The target is a bacterial DUF503 domain-containing protein.

Target sequence: MTAVGLLTVDLQIPGSRSLKSKRKVVKSIVARLRQRFNVAVAEVDYLDKWQRCLIGVSAVSNDARHVDSQLRKALDSIEGMGLAVILDFEIEIL

Starting nanobody, numbered sequentially along the chain: EVQLVESGGGLVQAGESLRLSCAASGSLSNYRNVGWYRQPPGKQREGVAAITRGGQIYYAESVKGRFAISKANAKNTVYLQMNSLRPEDTAVYYCKVNRDWYSYWGQGTQVTVSS

Predicted structure:
């Protein structure tokens, strides 16, 4: 049985003073998540904001508990990087 | 499960103040993020204010300087003080909390600001 989950994380990047500097932070977050987890990751909103981004993270597996565990770990990893501040998040198992 | 109950909404005139309250059924010490959202008539829901896990406070640009978010952990309550209200602040206001890895929404409270 195929299980799919989605994590959305609303982030503030304090001290970023340009789109270029924000994108460097976002690219670092995305790359670290892809390296550590078997997930798809993208910036999905606030693309024109210097200090804000919405990150989407998705996982697929044959076990919904594994999907949920992976997304929980991804959320904690984002928080632990210390590159951005979490304003809000949501995990949904589809 | 966490239940959230908003109160304090109503009809006010422009320039007046309202204080919204959001009573939570669980301990606020377990909450990672707390915030307020609003949905204006015919528009998408938008973020208004948040308190992060580290205590950092965020405001939407349209409310900055007029609204203040706070929480009282001893009362398991989140507040939104809304000053200098304008007709464009008319919306249903929702409390949202992030606890562990879950998100919970209140049912919403109507705020209507007349000129």
């Amino acid at each position: 049985m195929t299980a799919v989950g989605l994590l959305t994380v609303d982030l503030q990047i304090p001290g970023s003073r340009s789109l270029k500097s924000k994108r460097k932070v976002v690219k670092s977050i995305v790359a670290r998540l892809r390296q550590r987890f078997n997930v798809a990751v993208a910036e999905v909103d606030y693309l024109d904001k210097w200090q804000r981004c919405l990150i989407g993270v998705s996982a697929v597996s044959n076990d919904a508990r594994h999907v949920d565990s992976q997304l929980r770990k991804a959320l904690d990893s984002i928080e632990g990087m210390g590159l951005a501040v979490i304003l809000d998040f949501e995990i949904e198992i589809l | 499960e966490v239940q959230l109950v908003e109160s304090g909404g109503g009809l006010v005139q422009a320039g007046e103040s309202l204080r919204l309250s959001c009573a939570a059924s669980g301990s606020l010490s377990n909450y990672r993020n707390v915030g307020w959202y609003r949905q204006p008539p015919g528009k998408q829901r938008e973020g208004v204010a948040a308190i992060t896990r580290g205590g950092q406070i965020y405001y939407a640009e349209s409310v900055k300087g007029r609204f203040a978010i706070s929480k009282a952990n001893a009362k398991n309550t989140v507040y939104l003080q809304m000053n200098s209200l304008r007709p464009e602040d008319t919306a249903v206001y929702y409390c949202k909390v992030n606890r562990d890895w879950y998100s919970y929404w209140g049912q919403g409270t109507q705020v209507t600001v007349s000129s």

All structures and effects on binding here are a prediction model's estimates, and none has been measured.

## Trial 1: R53K/K96R

Binder R53 in CDR2 lies against target E79 and forms a salt bridge with it, while K96 in CDR3 bridges to target D88 and E90. Replacing both gives a large predicted gain, and R53K/K96R becomes the incumbent.

The salt bridges survive, R96 adds a hydrogen bond to the backbone of target F89, and framework Y37 settles against target D88. Arginine's broad guanidinium group plausibly serves more partners than lysine's single amine, though the two replacements cannot be credited separately.

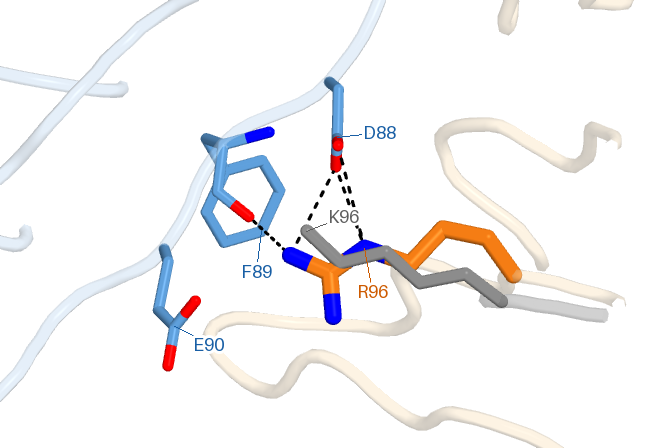
K96R beside target D88, F89 and E90, with the old side chain gray, the new one orange and target residues blue. In every panel, a dashed line is a polar contact in that particular model; a bond that most other predictions lack is treated as absent in the text.

## Trial 2: T52N/S103Y

Binder T52 in CDR2 touches target V85, and S103 in CDR3 hydrogen-bonds to the backbone of target F89. The modelled interaction gets much weaker, so the incumbent stays.

N52 still touches V85, and Y103 adds contacts with target D88 and F89. However, the pose shifts: binder R32, N33 and K53 lose contacts with target F89, L87 and E79, respectively. Accommodating the tyrosine may cost more than it brings, although T52N could contribute.

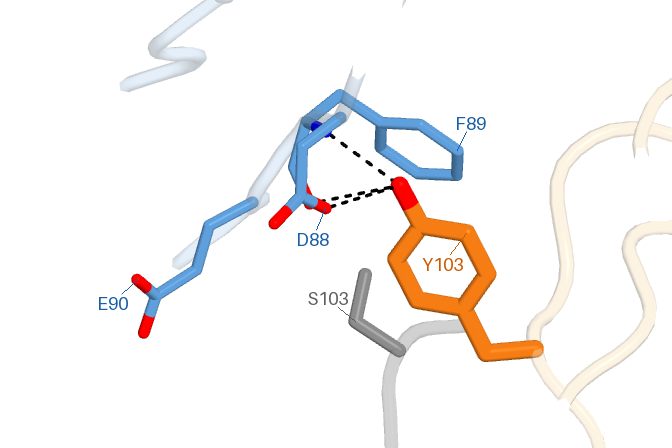
S103Y near target D88, F89 and E90.

## Trial 3: R96Y/S103Y

Binder R96 pairs with target D88 and E90, and both it and S103 bond to the target's F89 backbone. This pair of tyrosines ranks far worse and is dropped.

The model cannot place the variant reliably. Losing the positive charge between two carboxylates is a likely cause, but S103Y is also shared with the previous loss.

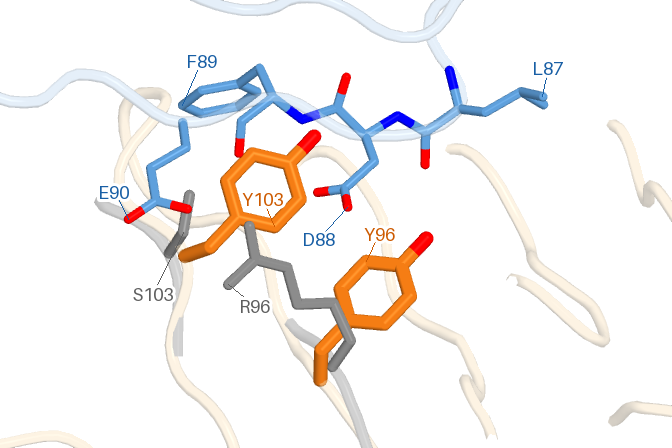
R96Y/S103Y laid onto the earlier pose, by target L87, D88, F89 and E90.

## Trial 4: N33V/Y58W

In CDR1, binder N33 rests against target I86 and L87. In CDR2, Y58 touches target L87 and R52, hydrogen-bonding to the latter. Computed binding goes up, and both replacements join the incumbent.

V33 meets the same aliphatic residues with a nonpolar side chain. W58 gives up the hydrogen bond but extends its contacts to target Q12. Elsewhere, binder W101 gains hydrogen bonds to target R72 and D76, while T52, K53 and S103 lose contacts. Better hydrophobic coverage around L87 may explain the net gain, with neither replacement isolated.

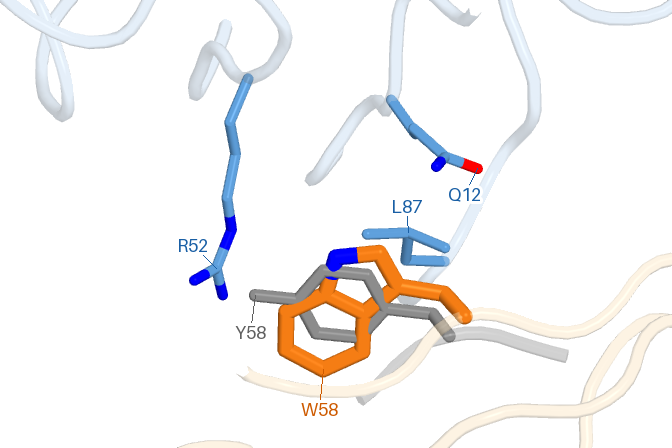
Y58W beside target Q12, R52 and L87.

## Trial 5: W58D

Binder W58 spreads across target Q12, R52 and L87. With aspartate in its place, the predicted loss is large, and tryptophan stays.

No dependable binding arrangement emerges. A carboxylate might in principle pair with target R52, but this short, charged side chain probably cannot substitute for a ring covering L87.

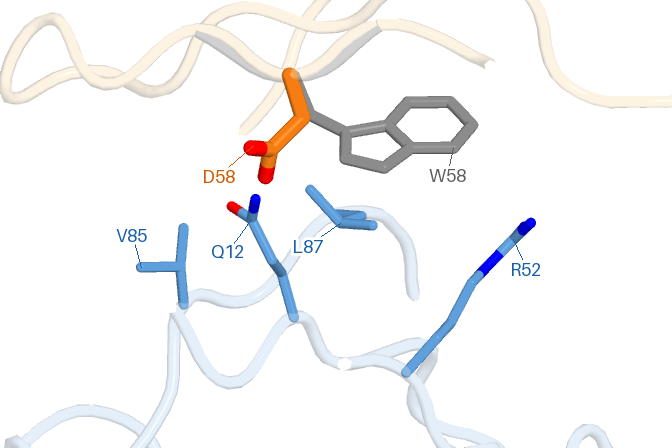
W58D laid onto the earlier pose, near target Q12, R52, V85 and L87.

## Trial 6: Q56Y/Y102L

Binder Q56 in CDR2 touches target V85, and Y102 in CDR3 hydrogen-bonds to target R72. The variant ranks far below the incumbent and is set aside.

Its placement on the target is uncertain. Leucine lacks the hydroxyl that could bond to R72, which offers one explanation, but an effect of Q56Y cannot be excluded.

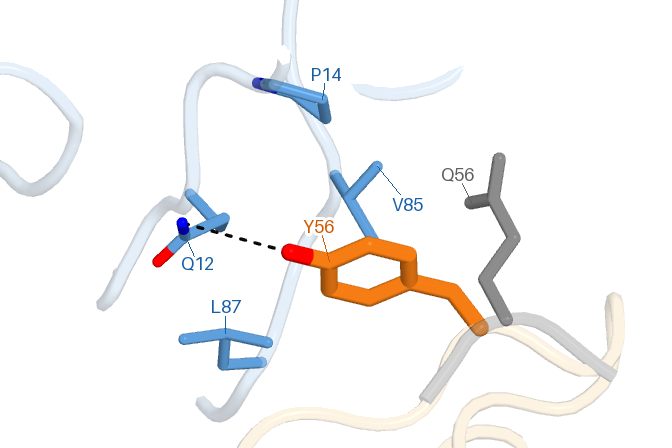
Q56Y near target Q12, P14, V85 and L87.

## Trial 7: V33F/A50V

Binder V33 contacts target I86 and L87, while A50 in CDR2 only grazes L87. Enlarging both makes the modelled interaction much weaker, and neither replacement is kept.

The model finds no convincing fit. Both new side chains are hydrophobic, so the trouble may be too much volume around target L87.

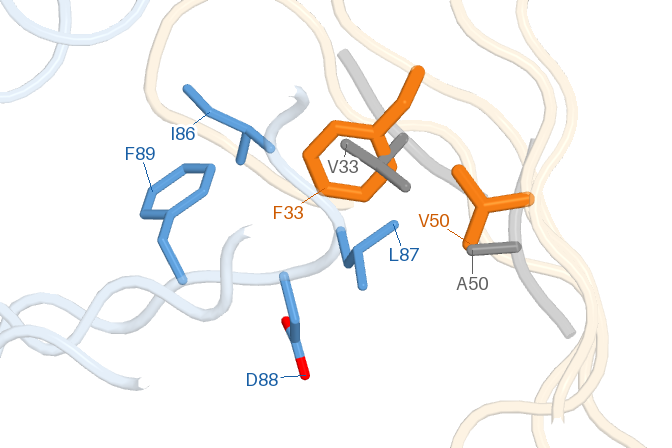
V33F/A50V beside target I86, L87, D88 and F89.

## Trial 8: W58E

Glutamate replaces the binder tryptophan that covers target Q12, R52 and L87. Computed binding falls sharply, leaving the incumbent unchanged.

As with aspartate, the complex has no reliable geometry. An extra methylene does not rescue the acid, suggesting that aromatic surface matters more here than a charge complementary to target R52.

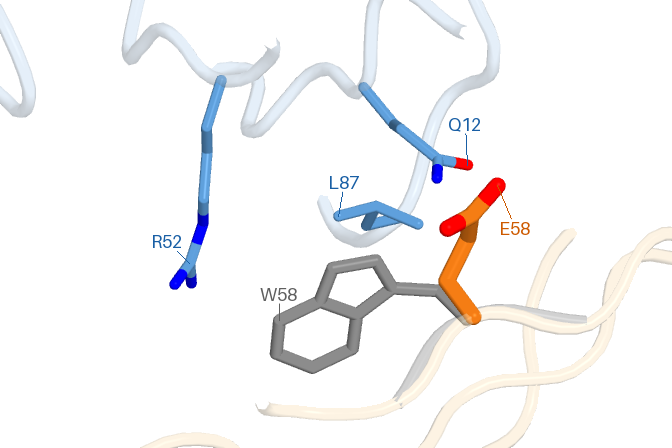
W58E laid onto the earlier pose, near target Q12, R52 and L87.

## Trial 9: N98T

Binder N98 in CDR3 lies against target F89 and hydrogen-bonds to its backbone and to target D88. Threonine brings a plain predicted loss, so asparagine is retained.

T98 still touches F89 but makes neither hydrogen bond. The asparagine amide apparently has the reach and geometry to engage this strand, which a shorter, branched side chain lacks.

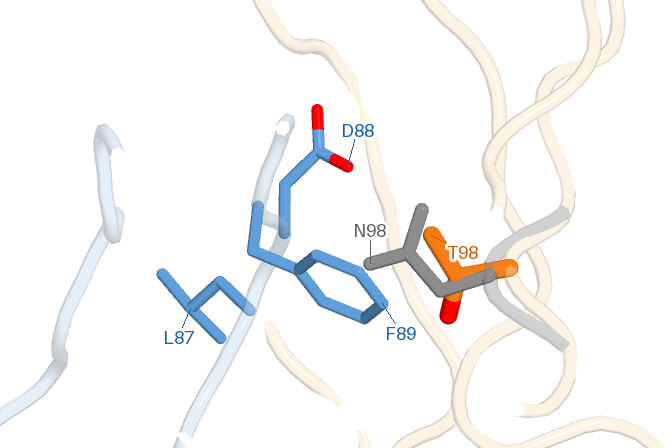
N98T beside target L87, D88 and F89.

## Trial 10: N98K/S103N

Binder N98 bonds to target D88 and the F89 backbone, whereas S103 now only brushes target F89 and E90. Together the replacements rank far worse and are discarded.

The model cannot settle on a docked position. Despite the nearby acids, lysine may be unable to reproduce the amide's hydrogen bonds. The share due to S103N is unknown.

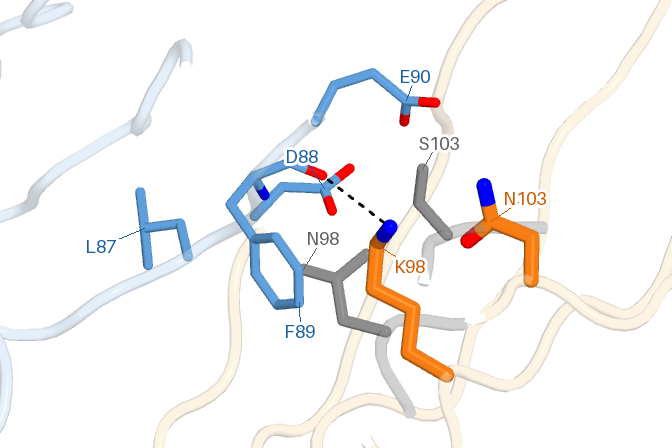
N98K/S103N near target L87, D88, F89 and E90.

## Trial 11: W101Y

Binder W101 in CDR3 contacts target R72, D76 and I91, with hydrogen bonds to D76 and the R72 backbone. The modelled interaction gets stronger, and W101Y enters the incumbent.

Y101 keeps R72 and the bond to D76, gives up I91 and the backbone bond, and picks up target L75. The smaller ring may sit better against the helix while still offering a donor to D76.

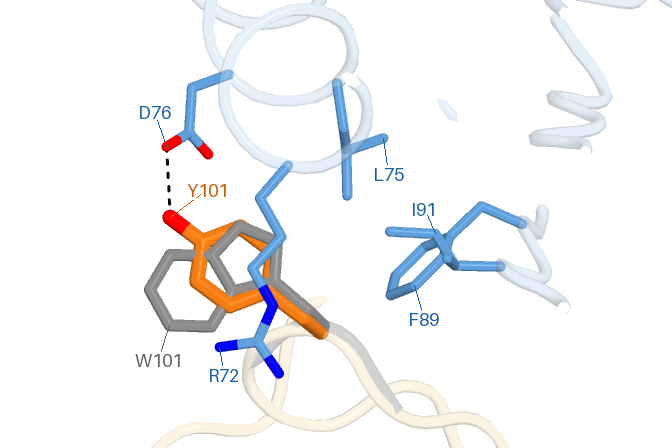
W101Y among target R72, L75, D76, F89 and I91.

## Trial 12: Y101L

Binder Y101 lies along target R72, L75 and D76 and hydrogen-bonds to D76. Leucine produces a large predicted loss and is not adopted.

L101 touches target D68, R72 and I91, with no bond to D76. Binder Y102 trades its R72 bond for contacts with D68 and I91, R32 gains target L75, and N98 loosens against target D88. The loop seems to rearrange without a hydrogen-bonding ring to anchor it.

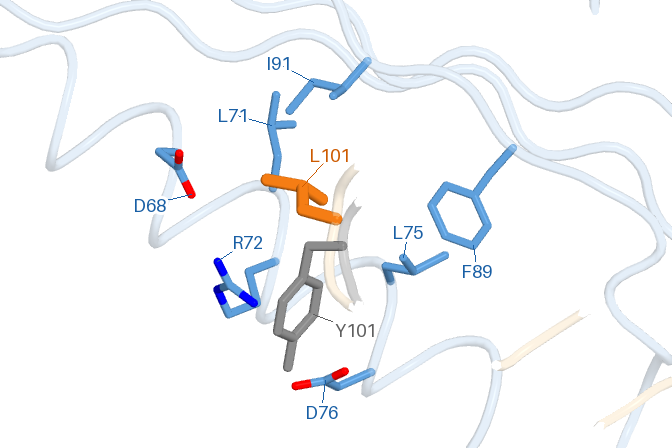
Y101L with target D68, R72, L75, D76 and I91.

## Trial 13: Q56W/W58Y

Binder Q56 touches target V85, beside W58 on target Q12, R52 and L87. With the pair replaced, computed binding is about level, and the incumbent stands.

W56 hydrogen-bonds to Q12 and touches target P14 and V85. Y58 contacts Q12 and L87 and regains the bond to R52, while binder N98 loses some contact with target D88. These changes may offset one another. Position 56 can evidently hold a large ring in this setting, which casts more suspicion on Y102L in trial 6.

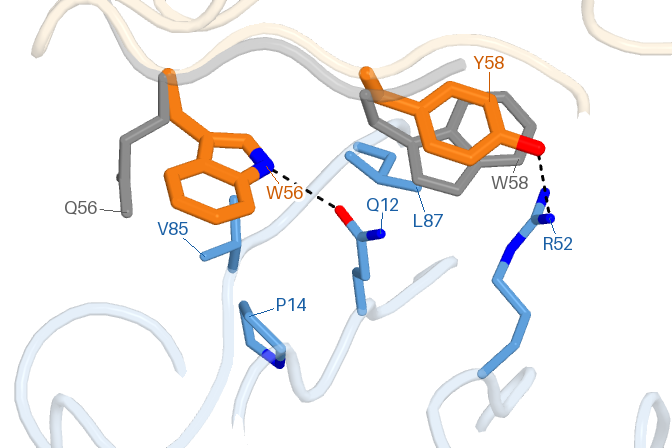
Q56W/W58Y near target Q12, P14, R52, V85 and L87.

## Trial 14: R99I

Binder R99 in CDR3 has no persistent contact with the target. Isoleucine ranks about the same and is not carried forward.

I99 is no more engaged, and binder N98 loses some contact with target D88. This side chain probably contributes little to the interface.

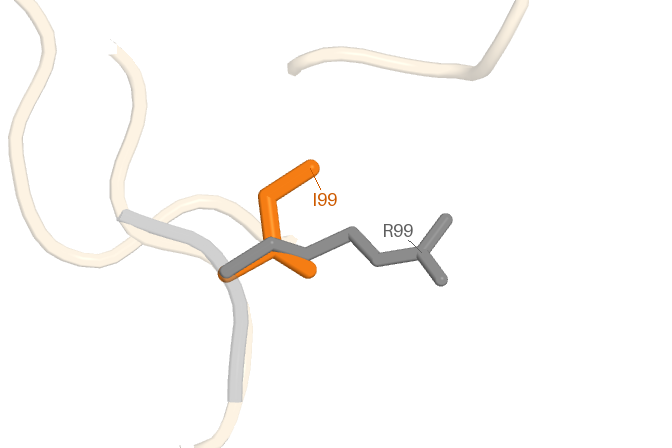
R99I, with no target residue close enough to be drawn.

## Trial 15: T52L/R96N

Binder T52 only skims target V85 and I86, while R96 engages target D88, E90 and the F89 backbone. Computed binding drops steeply, and both original residues stay.

The variant cannot be positioned with confidence. Short, neutral asparagine cannot make arginine's salt bridges, echoing trial 3, although each of these trials includes a second replacement.

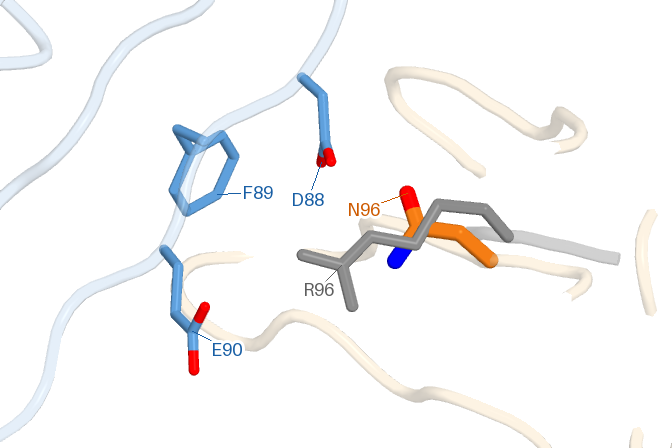
R96N beside target D88, F89 and E90.

## Trial 16: Q56I/W58Y

These replacements affect binder Q56, on target V85, and W58, on target Q12, R52 and L87. There is essentially no predicted change, so the incumbent remains.

I56 keeps the V85 contact, and Y58 touches L87 and hydrogen-bonds to R52. Together with trial 13, this suggests latitude at position 56 and room for either tyrosine or tryptophan at 58.

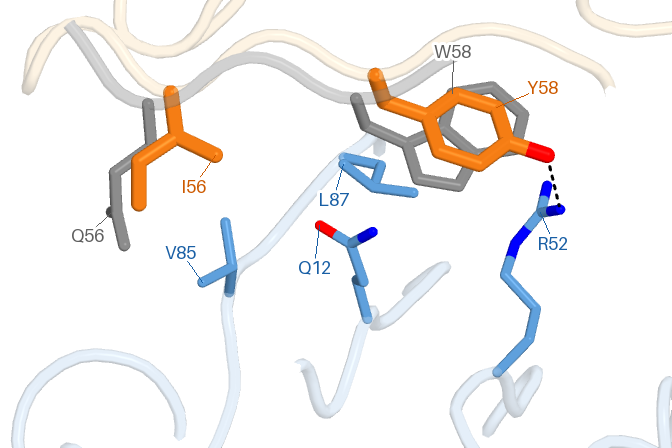
Q56I/W58Y near target Q12, R52, V85 and L87.

## Trial 17: R32H/N98V

Binder R32 in CDR1 forms salt bridges with target D76 and E79 and touches target F89. N98 bonds to target D88 and the F89 backbone. The modelled interaction becomes far weaker, and the pair is rejected.

No trustworthy complex results. Histidine is shorter than arginine and mostly neutral, and valine's side chain cannot hydrogen-bond, so two polar anchors are probably lost at once.

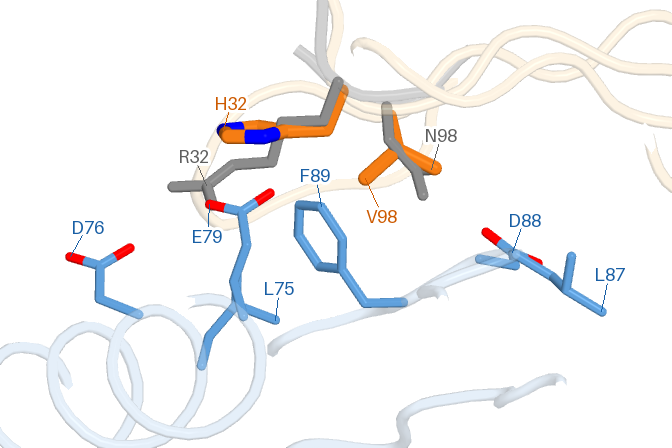
R32H/N98V laid onto the earlier pose, by target D76, E79, D88 and F89.

## Trial 18: Y101F/Y102T

Binder Y101 sits on the target helix and bonds to D76, while Y102 bonds to target R72. The variant ranks much worse, and both tyrosines are retained.

F101 now appears on a different patch, touching target R52 and bonding through its backbone to target Q12. T102 makes no lasting contact, and binder Y37 and N98 both lose contact area on target D88. Removing both phenolic hydroxyls may release the loop from the helix, though their separate roles are unresolved.

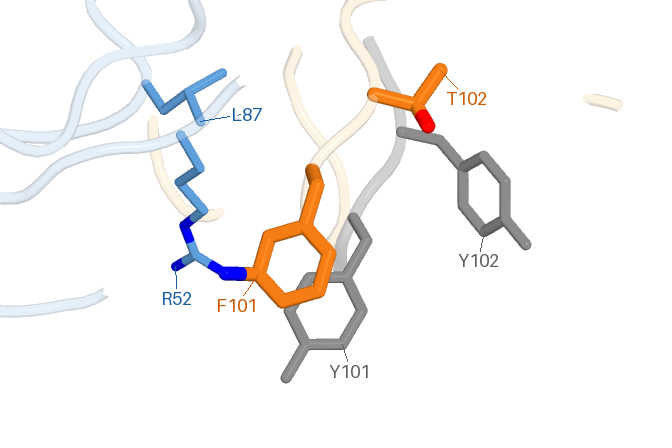
Y101F/Y102T with the old binder laid onto the new pose, near target R52 and L87.

## Trial 19: Y101Q

Glutamine replaces the binder tyrosine that contacts target R72, L75 and D76. The predicted loss is large, and the incumbent holds.

The model gives no reliable placement. Glutamine can donate a hydrogen bond but has no ring, so polarity alone seems insufficient, much as hydrophobicity alone does with leucine.

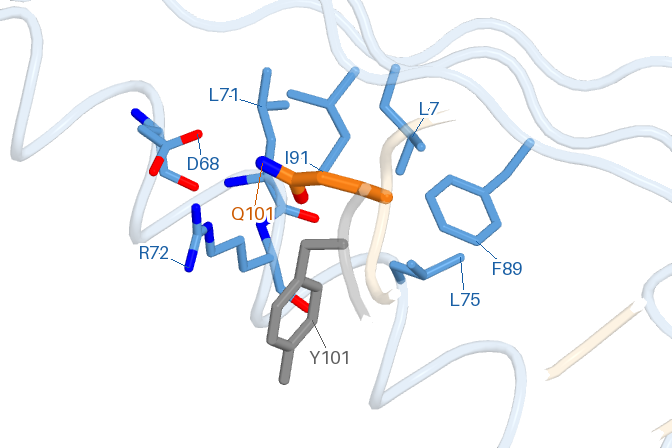
Y101Q laid onto the earlier pose, near target R72, L75, F89 and I91.

## Final design and what the target favors

The best design carries N33V/R53K/Y58W/K96R/W101Y from trials 1, 4 and 11. It ranks far better than the start, and its interface is predicted with confidence.

Final sequence: EVQLVESGGGLVQAGESLRLSCAASGSLSNYRVVGWYRQPPGKQREGVAAITKGGQIWYAESVKGRFAISKANAKNTVYLQMNSLRPEDTAVYYCRVNRDYYSYWGQGTQVTVSS

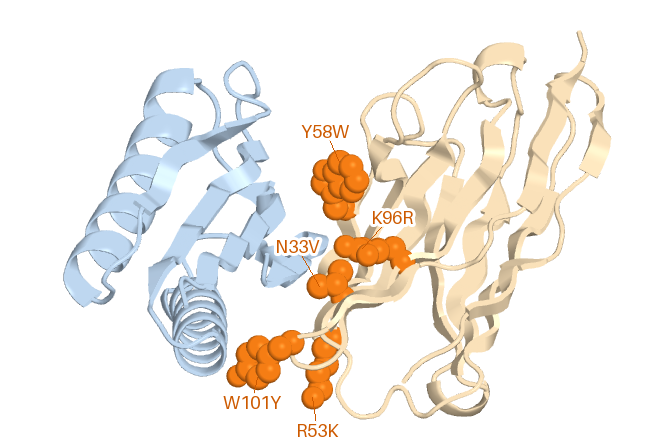
The whole final complex, with the target pale blue, the binder pale orange and side chains that differ from the start as orange spheres.

The predictions favor a binder that engages both the target's V85 to E90 strand and its R72 to E79 helix. Along the strand, they favor arginine at binder position 96 for target D88 and E90, and asparagine at 98 for D88 and the F89 backbone, supported by framework Y37 on D88. Around target L87, they favor a modest hydrophobic residue such as valine at binder position 33 and tryptophan or tyrosine at 58.

On the helix, the preferred residue at binder position 101 is an aromatic that can donate a hydrogen bond to target D76, with tyrosine ahead of tryptophan. The best design also keeps R32 for target D76 and E79 and Y102 for target R72, though neither is tested alone. Binder positions 56 and 99 appear more permissive.

The predictions argue against acids at binder position 58, leucine or glutamine at 101, and loss of the amide at 98. Less directly, from paired replacements, they discourage neutral residues at 96, tyrosine at 103 and added bulk at 33 and 50 together.